The binder covers a patch of helices and loops on a bacterial DUF1858 domain-containing protein. This surface mixes charged residues with methionines and leucines, and includes a loop containing glycine, histidine and cysteine.

Target sequence: MKYTKETLIGEVLDNDGSLGKYFMDMGMHCLGCPAARGESIEEACQVHGVSCDDLLEKLNANTK

The starting binder, an antibody Fv: VH: EVQLVESGGGLVQPGGSLRLSCATSGYDPDIYYIHWVRQAPGKGLEWVASINLVIGETNYNQRFKGRFTISLDKSKRTAYLQMNSLRAEDTAVYYCASEISMVFAYWGQGTLVTVSS VL: DIQMTQSPSSLSASVGDRVTITCRASQSLYEYGLNLLHWYQQKPGKAPKVLISYADELESGVPSRFSGSGSGTDFTLTISSLQPEDFATYYCQHIGDNTVTFGQGTKVEIK

Co-folded model of the target and the binder:
Amino acid sequence: MKYTKETLIGEVLDNDGSLGKYFMDMGMHCLGCPAARGESIEEACQVHGVSCDDLLEKLNANTK
Amino acid sequence: EVQLVESGGGLVQPGGSLRLSCATSGYDPDIYYIHWVRQAPGKGLEWVASINLVIGETNYNQRFKGRFTISLDKSKRTAYLQMNSLRAEDTAVYYCASEISMVFAYWGQGTLVTVSS
Amino acid sequence: DIQMTQSPSSLSASVGDRVTITCRASQSLYEYGLNLLHWYQQKPGKAPKVLISYADELESGVPSRFSGSGSGTDFTLTISSLQPEDFATYYCQHIGDNTVTFGQGTKVEIK
Repeated sequence: MKYTKETLIGEVLDNDGSLGKYFMDMGMHCLGCPAARGESIEEACQVHGVSCDDLLEKLNANTK
Repeated sequence: EVQLVESGGGLVQPGGSLRLSCATSGYDPDIYYIHWVRQAPGKGLEWVASINLVIGETNYNQRFKGRFTISLDKSKRTAYLQMNSLRAEDTAVYYCASEISMVFAYWGQGTLVTVSS
Repeated sequence: DIQMTQSPSSLSASVGDRVTITCRASQSLYEYGLNLLHWYQQKPGKAPKVLISYADELESGVPSRFSGSGSGTDFTLTISSLQPEDFATYYCQHIGDNTVTFGQGTKVEIK
């Protein structure tokens, strides 16, 4: 599966739960919360000040 | 190099107030939280509160909610712990710690708060 | 709230001994492929220092005689050959959604 900046965190974790660490590394403590699950990768990167391109690269390189 | 320095501890009477400061220096882009952790004499570690340095979200140990307030001044790179209605059992060393990926990676040396007549 | 109980509360051991400390959580700490349980060492008069993250990952600069194991609710810190500098108090810790919990601590003393 290829993730994009529009992909929701919930969709990422439903596909491969082991990717949760990459979101925790940027300060997200509750990945199962409705607010977090409904957040796009782009929104999360903007809120937490992380490069969206860098996060997408890590997620797509390590996904099942 | 990241360093944390606590200040503001001291002797205070029961019912009094104190504000603790946690001044940070150095930069680590992976730090997203500052936490306060206390340790009463001869006792274990007890988490008090946290603040997210990017979004400002705060969390509290429910035992202290309503008496203790964590805050952040980004321009001074300083977190605060406002402690009100202090009791003898609040006597402890108060540490601040910074969190990277759910690990408290950097700790200050602590500041002693003594609540006594 | 998650509660964590360490065993034993204290122990006496000799240099060279194998020491085992356990931490039991009131509910599973396994989420997203990770055990959200960490181990800290605290020497008298000093701030704690992280030893092990995510149950079994040795932190940089920590001697290899320290190891962690376990999953879910039951976790173990092992010191394979106790050294004089290892006499300290050890804490397990979990960070949950909105709370941080420490175990009550295990004091390791020289026999």

All structures and binding effects described here are predicted by computation, and none is measured in an experiment. Binder residues carry H: for the heavy chain or L: for the light chain, while unprefixed residues, such as histidine H29, belong to the target. Numbering is sequential along each chain. Each design is compared with the baseline, the best design so far, which is initially the starting Fv.

Design 1 combines H:E99->D with L:D97->W and is predicted to weaken binding greatly. In the baseline, H:E99 in CDR-H3 hydrogen bonds to H29, and L:D97 in CDR-L3 rests against C30. The variant cannot be placed reliably on the target. The shorter aspartate may fail to reach H29, or tryptophan may crowd the target loop, but the two effects cannot be separated.

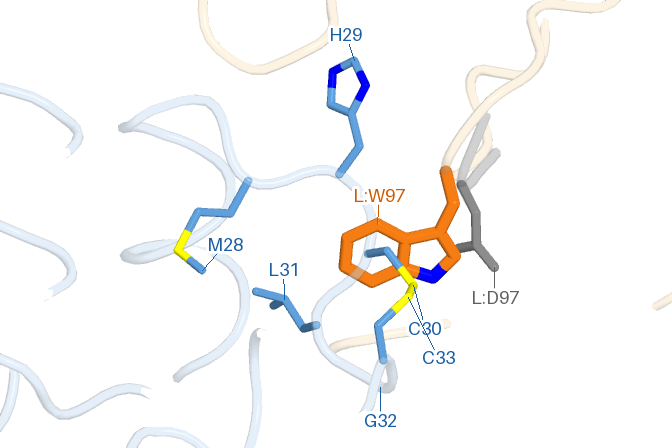
L:D97->W is overlaid on the baseline pose near H29, C30 and L31, with the old side chain gray, the new one orange and target residues blue. Throughout, dashed lines are the polar contacts of just the one model drawn; a bond that most other predictions lack is treated as absent in the text.

Design 2 makes the single swap H:Y32->K and ranks better. The CDR-H1 tyrosine lies against M26, G27 and H48 and hydrogen bonds to the H48 backbone. Lysine keeps only the M26 and G27 contacts, so packing does not explain the gain, though its positive charge may suit the nearby D25. This design becomes the baseline.

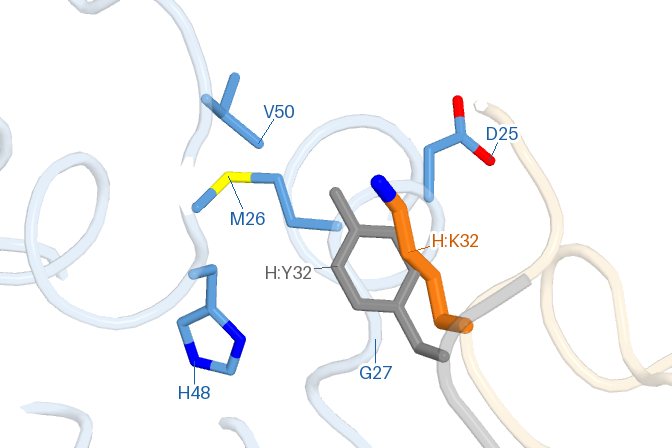
H:Y32->K is shown with D25, M26, G27 and H48.

Design 3, with H:I55->M and H:E99->Q, is strongly disfavored by the calculation. H:I55 in CDR-H2 contacts V47 and H48 beforehand, and no dependable pose emerges afterward. Glutamine preserves the length of H:E99 but removes its charge, which may impair the bond to H29. The methionine could also be responsible.

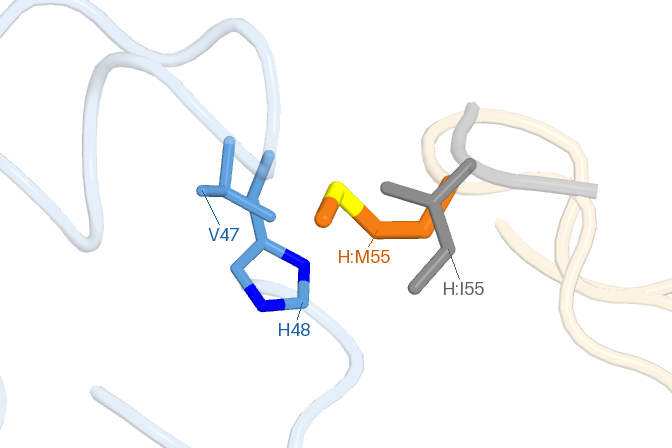
H:I55->M is overlaid on the baseline pose beside V47 and H48.

Design 4 pairs H:Y33->T with L:Y32->T, for a large predicted loss. H:Y33 in CDR-H1 covers G27 and H29 and hydrogen bonds to the G27 backbone. L:Y32 in CDR-L1 sits among L13, G20, M24 and L31 and bonds to the G32 backbone. The variant's placement is uncertain, but a small, branched threonine probably cannot span the surface that a ring covers.

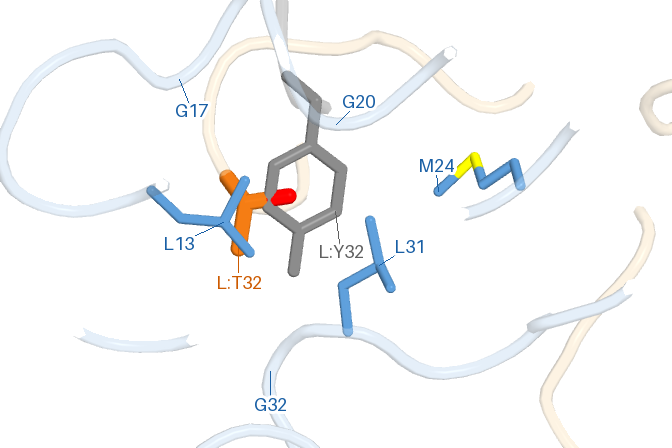
L:Y32->T is shown with L13, G20, M24, L31 and G32.

Design 5 introduces H:Y33->R and L:Y32->R and ranks far worse. The same tyrosine contacts are at stake, and again there is no reliable pose. Arginine has ample reach, which suggests that at least one site needs an aromatic face or tolerates positive charge poorly.

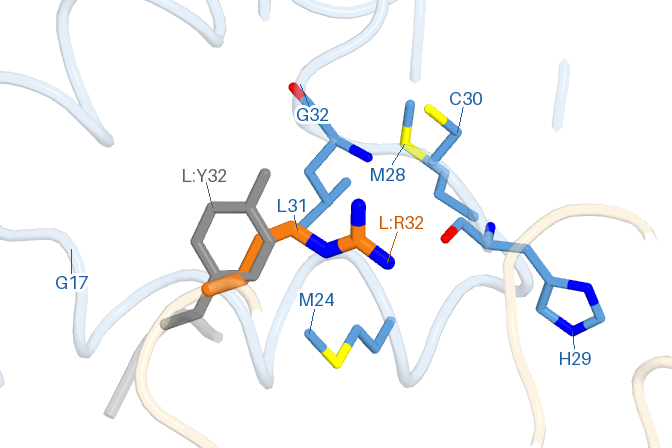
L:Y32->R is overlaid on the baseline pose near M24, L31 and G32.

Design 6, L:Y32->F alone, leaves predicted binding about the same. Phenylalanine gives up the G32 hydrogen bond and the G20 contact but stays against L13, M24 and L31. The hydroxyl therefore appears dispensable when a ring covers this nonpolar patch. The baseline keeps tyrosine.

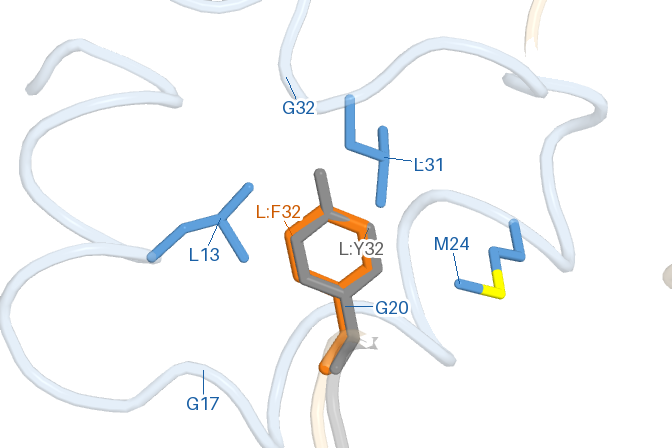
L:Y32->F is shown with L13, M24, L31 and G32.

Design 7 carries H:D30->F and H:I55->L and is predicted to diminish binding sharply. Neither side chain at H:30 in CDR-H1 makes a lasting target contact. Leucine at H:55 retains V47 but loses H48, while L:Y32 adds packing against G32. These modest changes do not explain so large a loss.

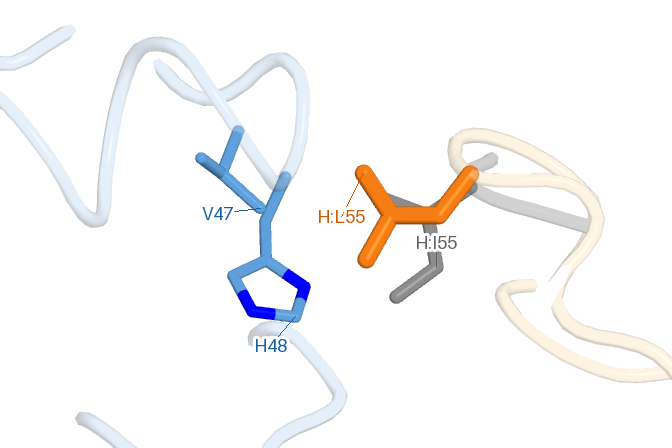
H:I55->L is shown beside V47 and H48.

Design 8, with H:N52->L and H:I55->P in CDR-H2, is predicted to strengthen binding. Asparagine only grazes G27, whereas leucine brushes M26, G27 and H48. Proline keeps V47 and gives up H48. Elsewhere, H:S101 gains a hydrogen bond to K21, L:Y32 reaches G17, and L:D97 forms a backbone-to-backbone bond with H29. A less polar, stiffer loop may seat the whole Fv differently, although neither swap can be credited alone. Both enter the baseline.

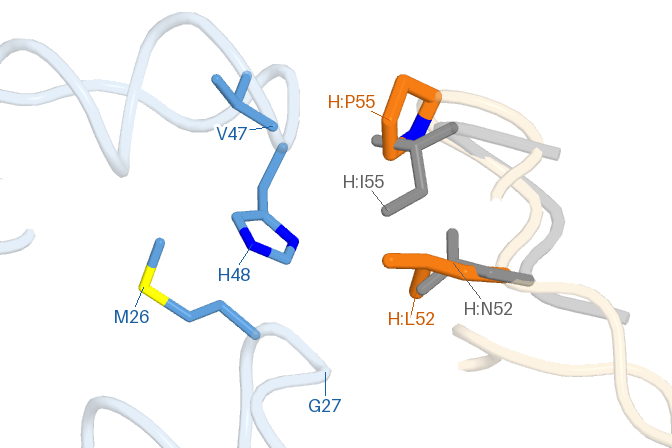
H:N52->L and H:I55->P are shown with M26, G27, V47 and H48.

Design 9 applies H:L52->T and L:L34->I, and a large predicted loss follows. Threonine loses the light contacts of H:L52, and the CDR-L1 side chain at L:34 shifts from K21 to M24. The newly gained bonds to K21 and H29 disappear, as does the packing of L:Y32 against M24. Both new residues branch close to the backbone, and either may disturb the fit of its loop.

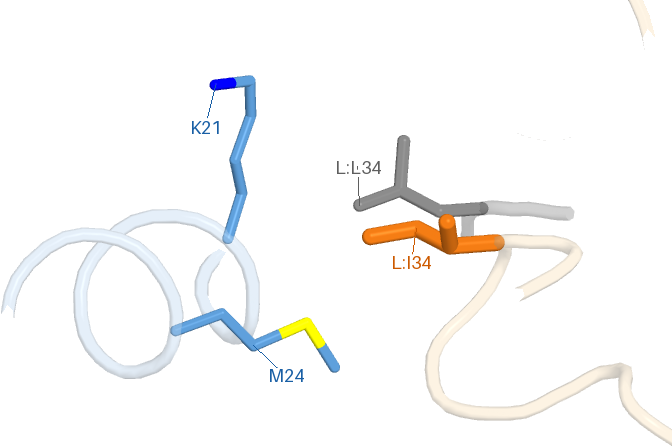
L:L34->I is shown with K21 and M24.

Design 10 combines H:V54->Q with L:L34->N and ranks about level with the baseline. Glutamine in CDR-H2 preserves valine's contact with H48 and adds a hydrogen bond to the V47 backbone. Asparagine exchanges leucine's packing against K21 for glancing contacts with K21 and M24. The effects may cancel, or both may be small. Neither swap is kept.

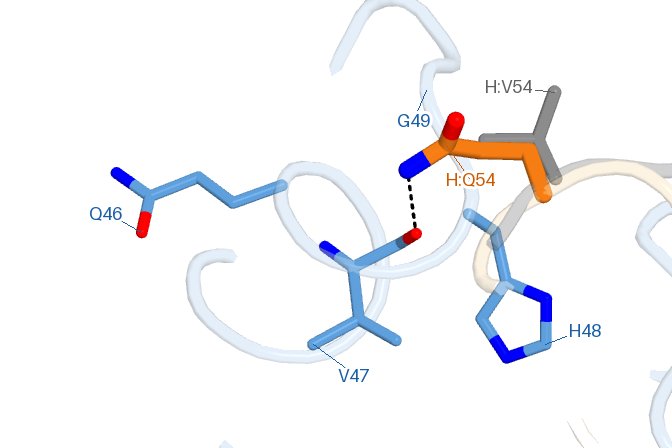
H:V54->Q is shown with Q46, V47, H48 and G49.

In design 11, H:K32->M and L:Y54->E are together strongly disfavored by the calculation. In this baseline the lysine touches D25 as well as M26 and G27, and methionine keeps only the latter two. In CDR-L2, glutamate loses tyrosine's contact with K21 and forms no salt bridge in its place. H:S101 also loses its bond to K21, H:M102 its contact with H29, and L:Y32 its contact with G17. Removing the positive charge, the ring or both may loosen the wider interface.

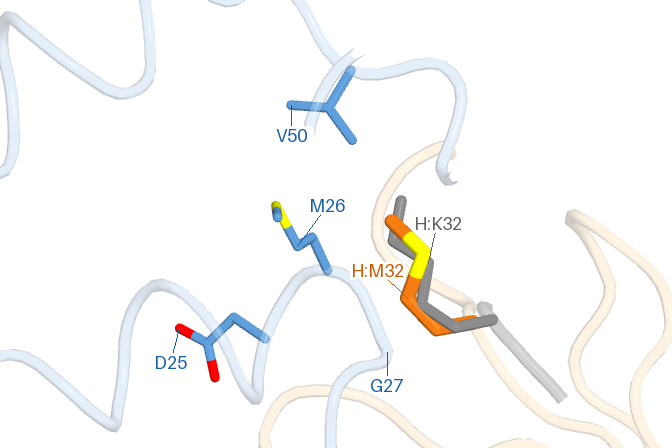
H:K32->M is shown with D25, M26 and G27.

Design 12 brings in H:Y33->W and L:G33->E and is predicted to boost binding. Tryptophan preserves tyrosine's contacts with G27 and H29 and adds a hydrogen bond to H29. In CDR-L1, where glycine merely skims G17, glutamate lies against S18 and forms a salt bridge with K64, although it approaches the like-charged D16. H:E99 and H:S101 gain packing against H29 and D25 respectively, while L:D97 loses its backbone bond to H29. The larger ring and the new charge pair are both plausible contributors, and both swaps are carried forward.

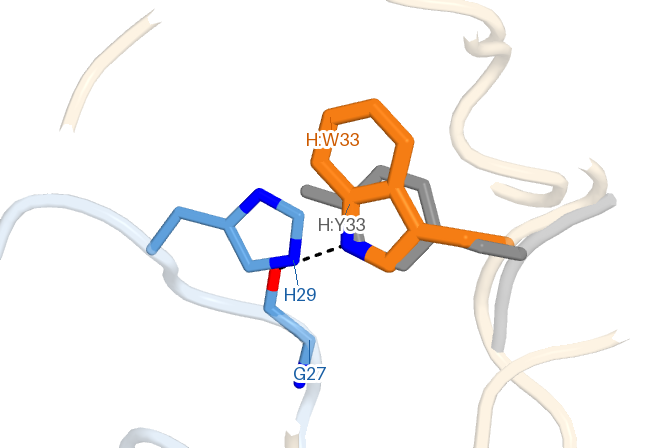
H:Y33->W is shown with G27 and H29.

Design 13, with L:Y32->K and L:L34->G, ranks far worse. It removes both the ring over L13, M24 and L31 and the leucine against K21, and yields no trustworthy pose. Lysine probably suits the nonpolar patch poorly, and glycine may make CDR-L1 too flexible.

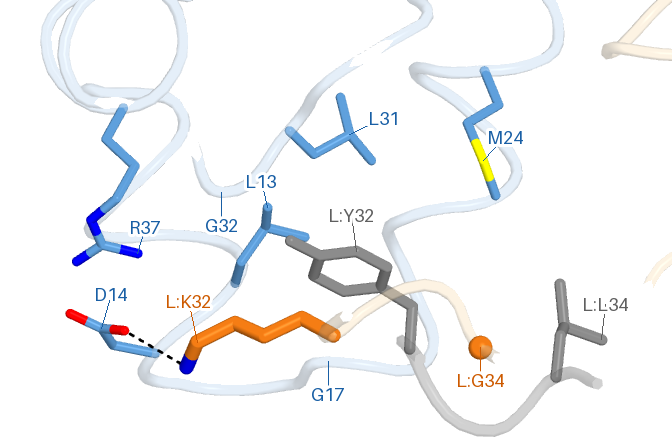
L:Y32->K and L:L34->G are shown with L13, M24, L31 and G32.

Design 14 joins H:L52->H to L:E59->Q and is predicted to weaken binding. Histidine replaces leucine's packing against G27 with a hydrogen bond to the M26 backbone. Position L:59 in CDR-L2 has no persistent target contact before or after. Nonpolar packing may be worth more than a polar bond at H:52, though an indirect effect of the lost charge remains possible.

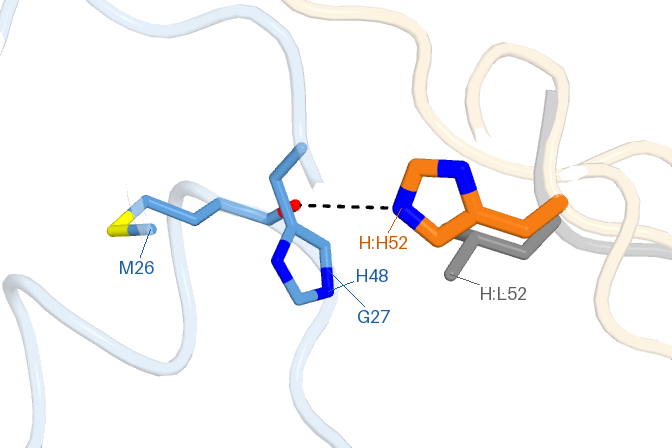
H:L52->H is shown with M26, G27 and H48.

Design 15 makes the swaps L:Y32->F and L:E33->D, with essentially no predicted change. Phenylalanine again holds L13, M24 and L31 without the G32 bond. Aspartate loses the K64 salt bridge, remains near D16 and S18, and bonds to the S18 backbone, while L:L34 gains contact with M24. The salt bridge thus seems replaceable, and the baseline stands.

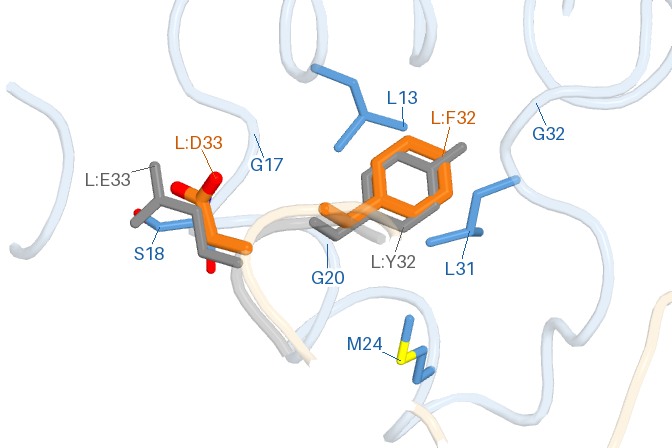
L:Y32->F and L:E33->D are shown with L13, S18, M24 and L31.

Design 16 pairs L:Y32->F with L:E33->W and ranks about the same as the baseline. Phenylalanine keeps tyrosine's packing and adds G17, but lacks the G32 bond. Tryptophan rests on G17 and S18, and L:L34 again reaches M24. Added packing and relief from D16 repulsion may offset the missing salt bridge. Neither swap is adopted.

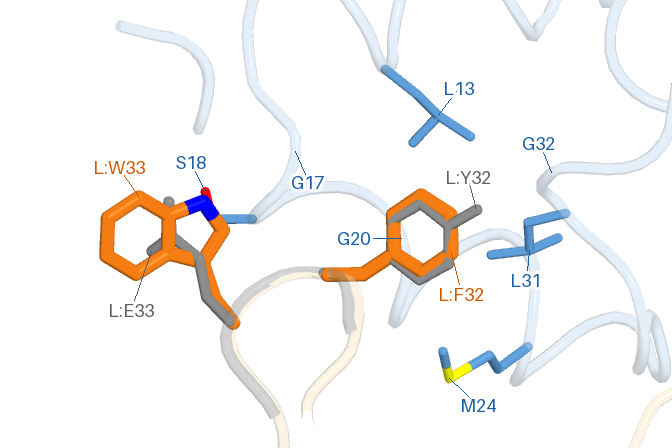
L:Y32->F and L:E33->W are shown with L13, G17, S18, M24 and L31.

The best overall is design 12, which carries H:Y32->K, H:Y33->W, H:N52->L, H:I55->P and L:G33->E. It ranks far better than the starting Fv, and its interface is predicted with confidence.

Final sequence: VH: EVQLVESGGGLVQPGGSLRLSCATSGYDPDIKWIHWVRQAPGKGLEWVASILLVPGETNYNQRFKGRFTISLDKSKRTAYLQMNSLRAEDTAVYYCASEISMVFAYWGQGTLVTVSS VL: DIQMTQSPSSLSASVGDRVTITCRASQSLYEYELNLLHWYQQKPGKAPKVLISYADELESGVPSRFSGSGSGTDFTLTISSLQPEDFATYYCQHIGDNTVTFGQGTKVEIK

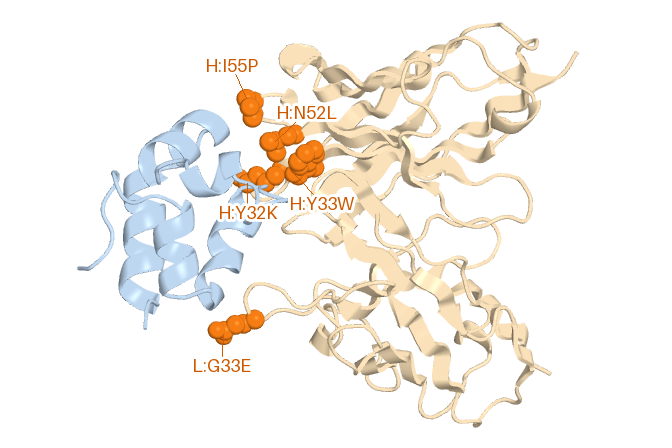
The final complex is shown with the target pale blue, the binder pale orange and the side chains that differ from the start as orange spheres.

For this target, the predictions favor aromatic side chains at two sites: tyrosine or phenylalanine at L:32 over L13, M24 and L31, and a hydrogen-bonding ring at H:33, tryptophan in the best design, over G27 and H29. H:E99, H:M102 and L:I95 complete the contacts around H29, while H:S101, L:L34 and L:Y54 meet K21. Lysine at H:32, near D25, is the only gain isolated to a single swap. In CDR-H2, the nonpolar H:L52 and H:P55 are favored as a pair, against G27 and V47. Position L:33 appears permissive, accepting glutamate, aspartate or tryptophan.

The calculation disfavors designs that put small or positively charged residues at the two aromatic sites, shorten or neutralize H:E99, make H:52 polar, or replace L:Y54 with an acid. Each of these warnings comes from paired swaps, so the share owed to any one position remains an inference.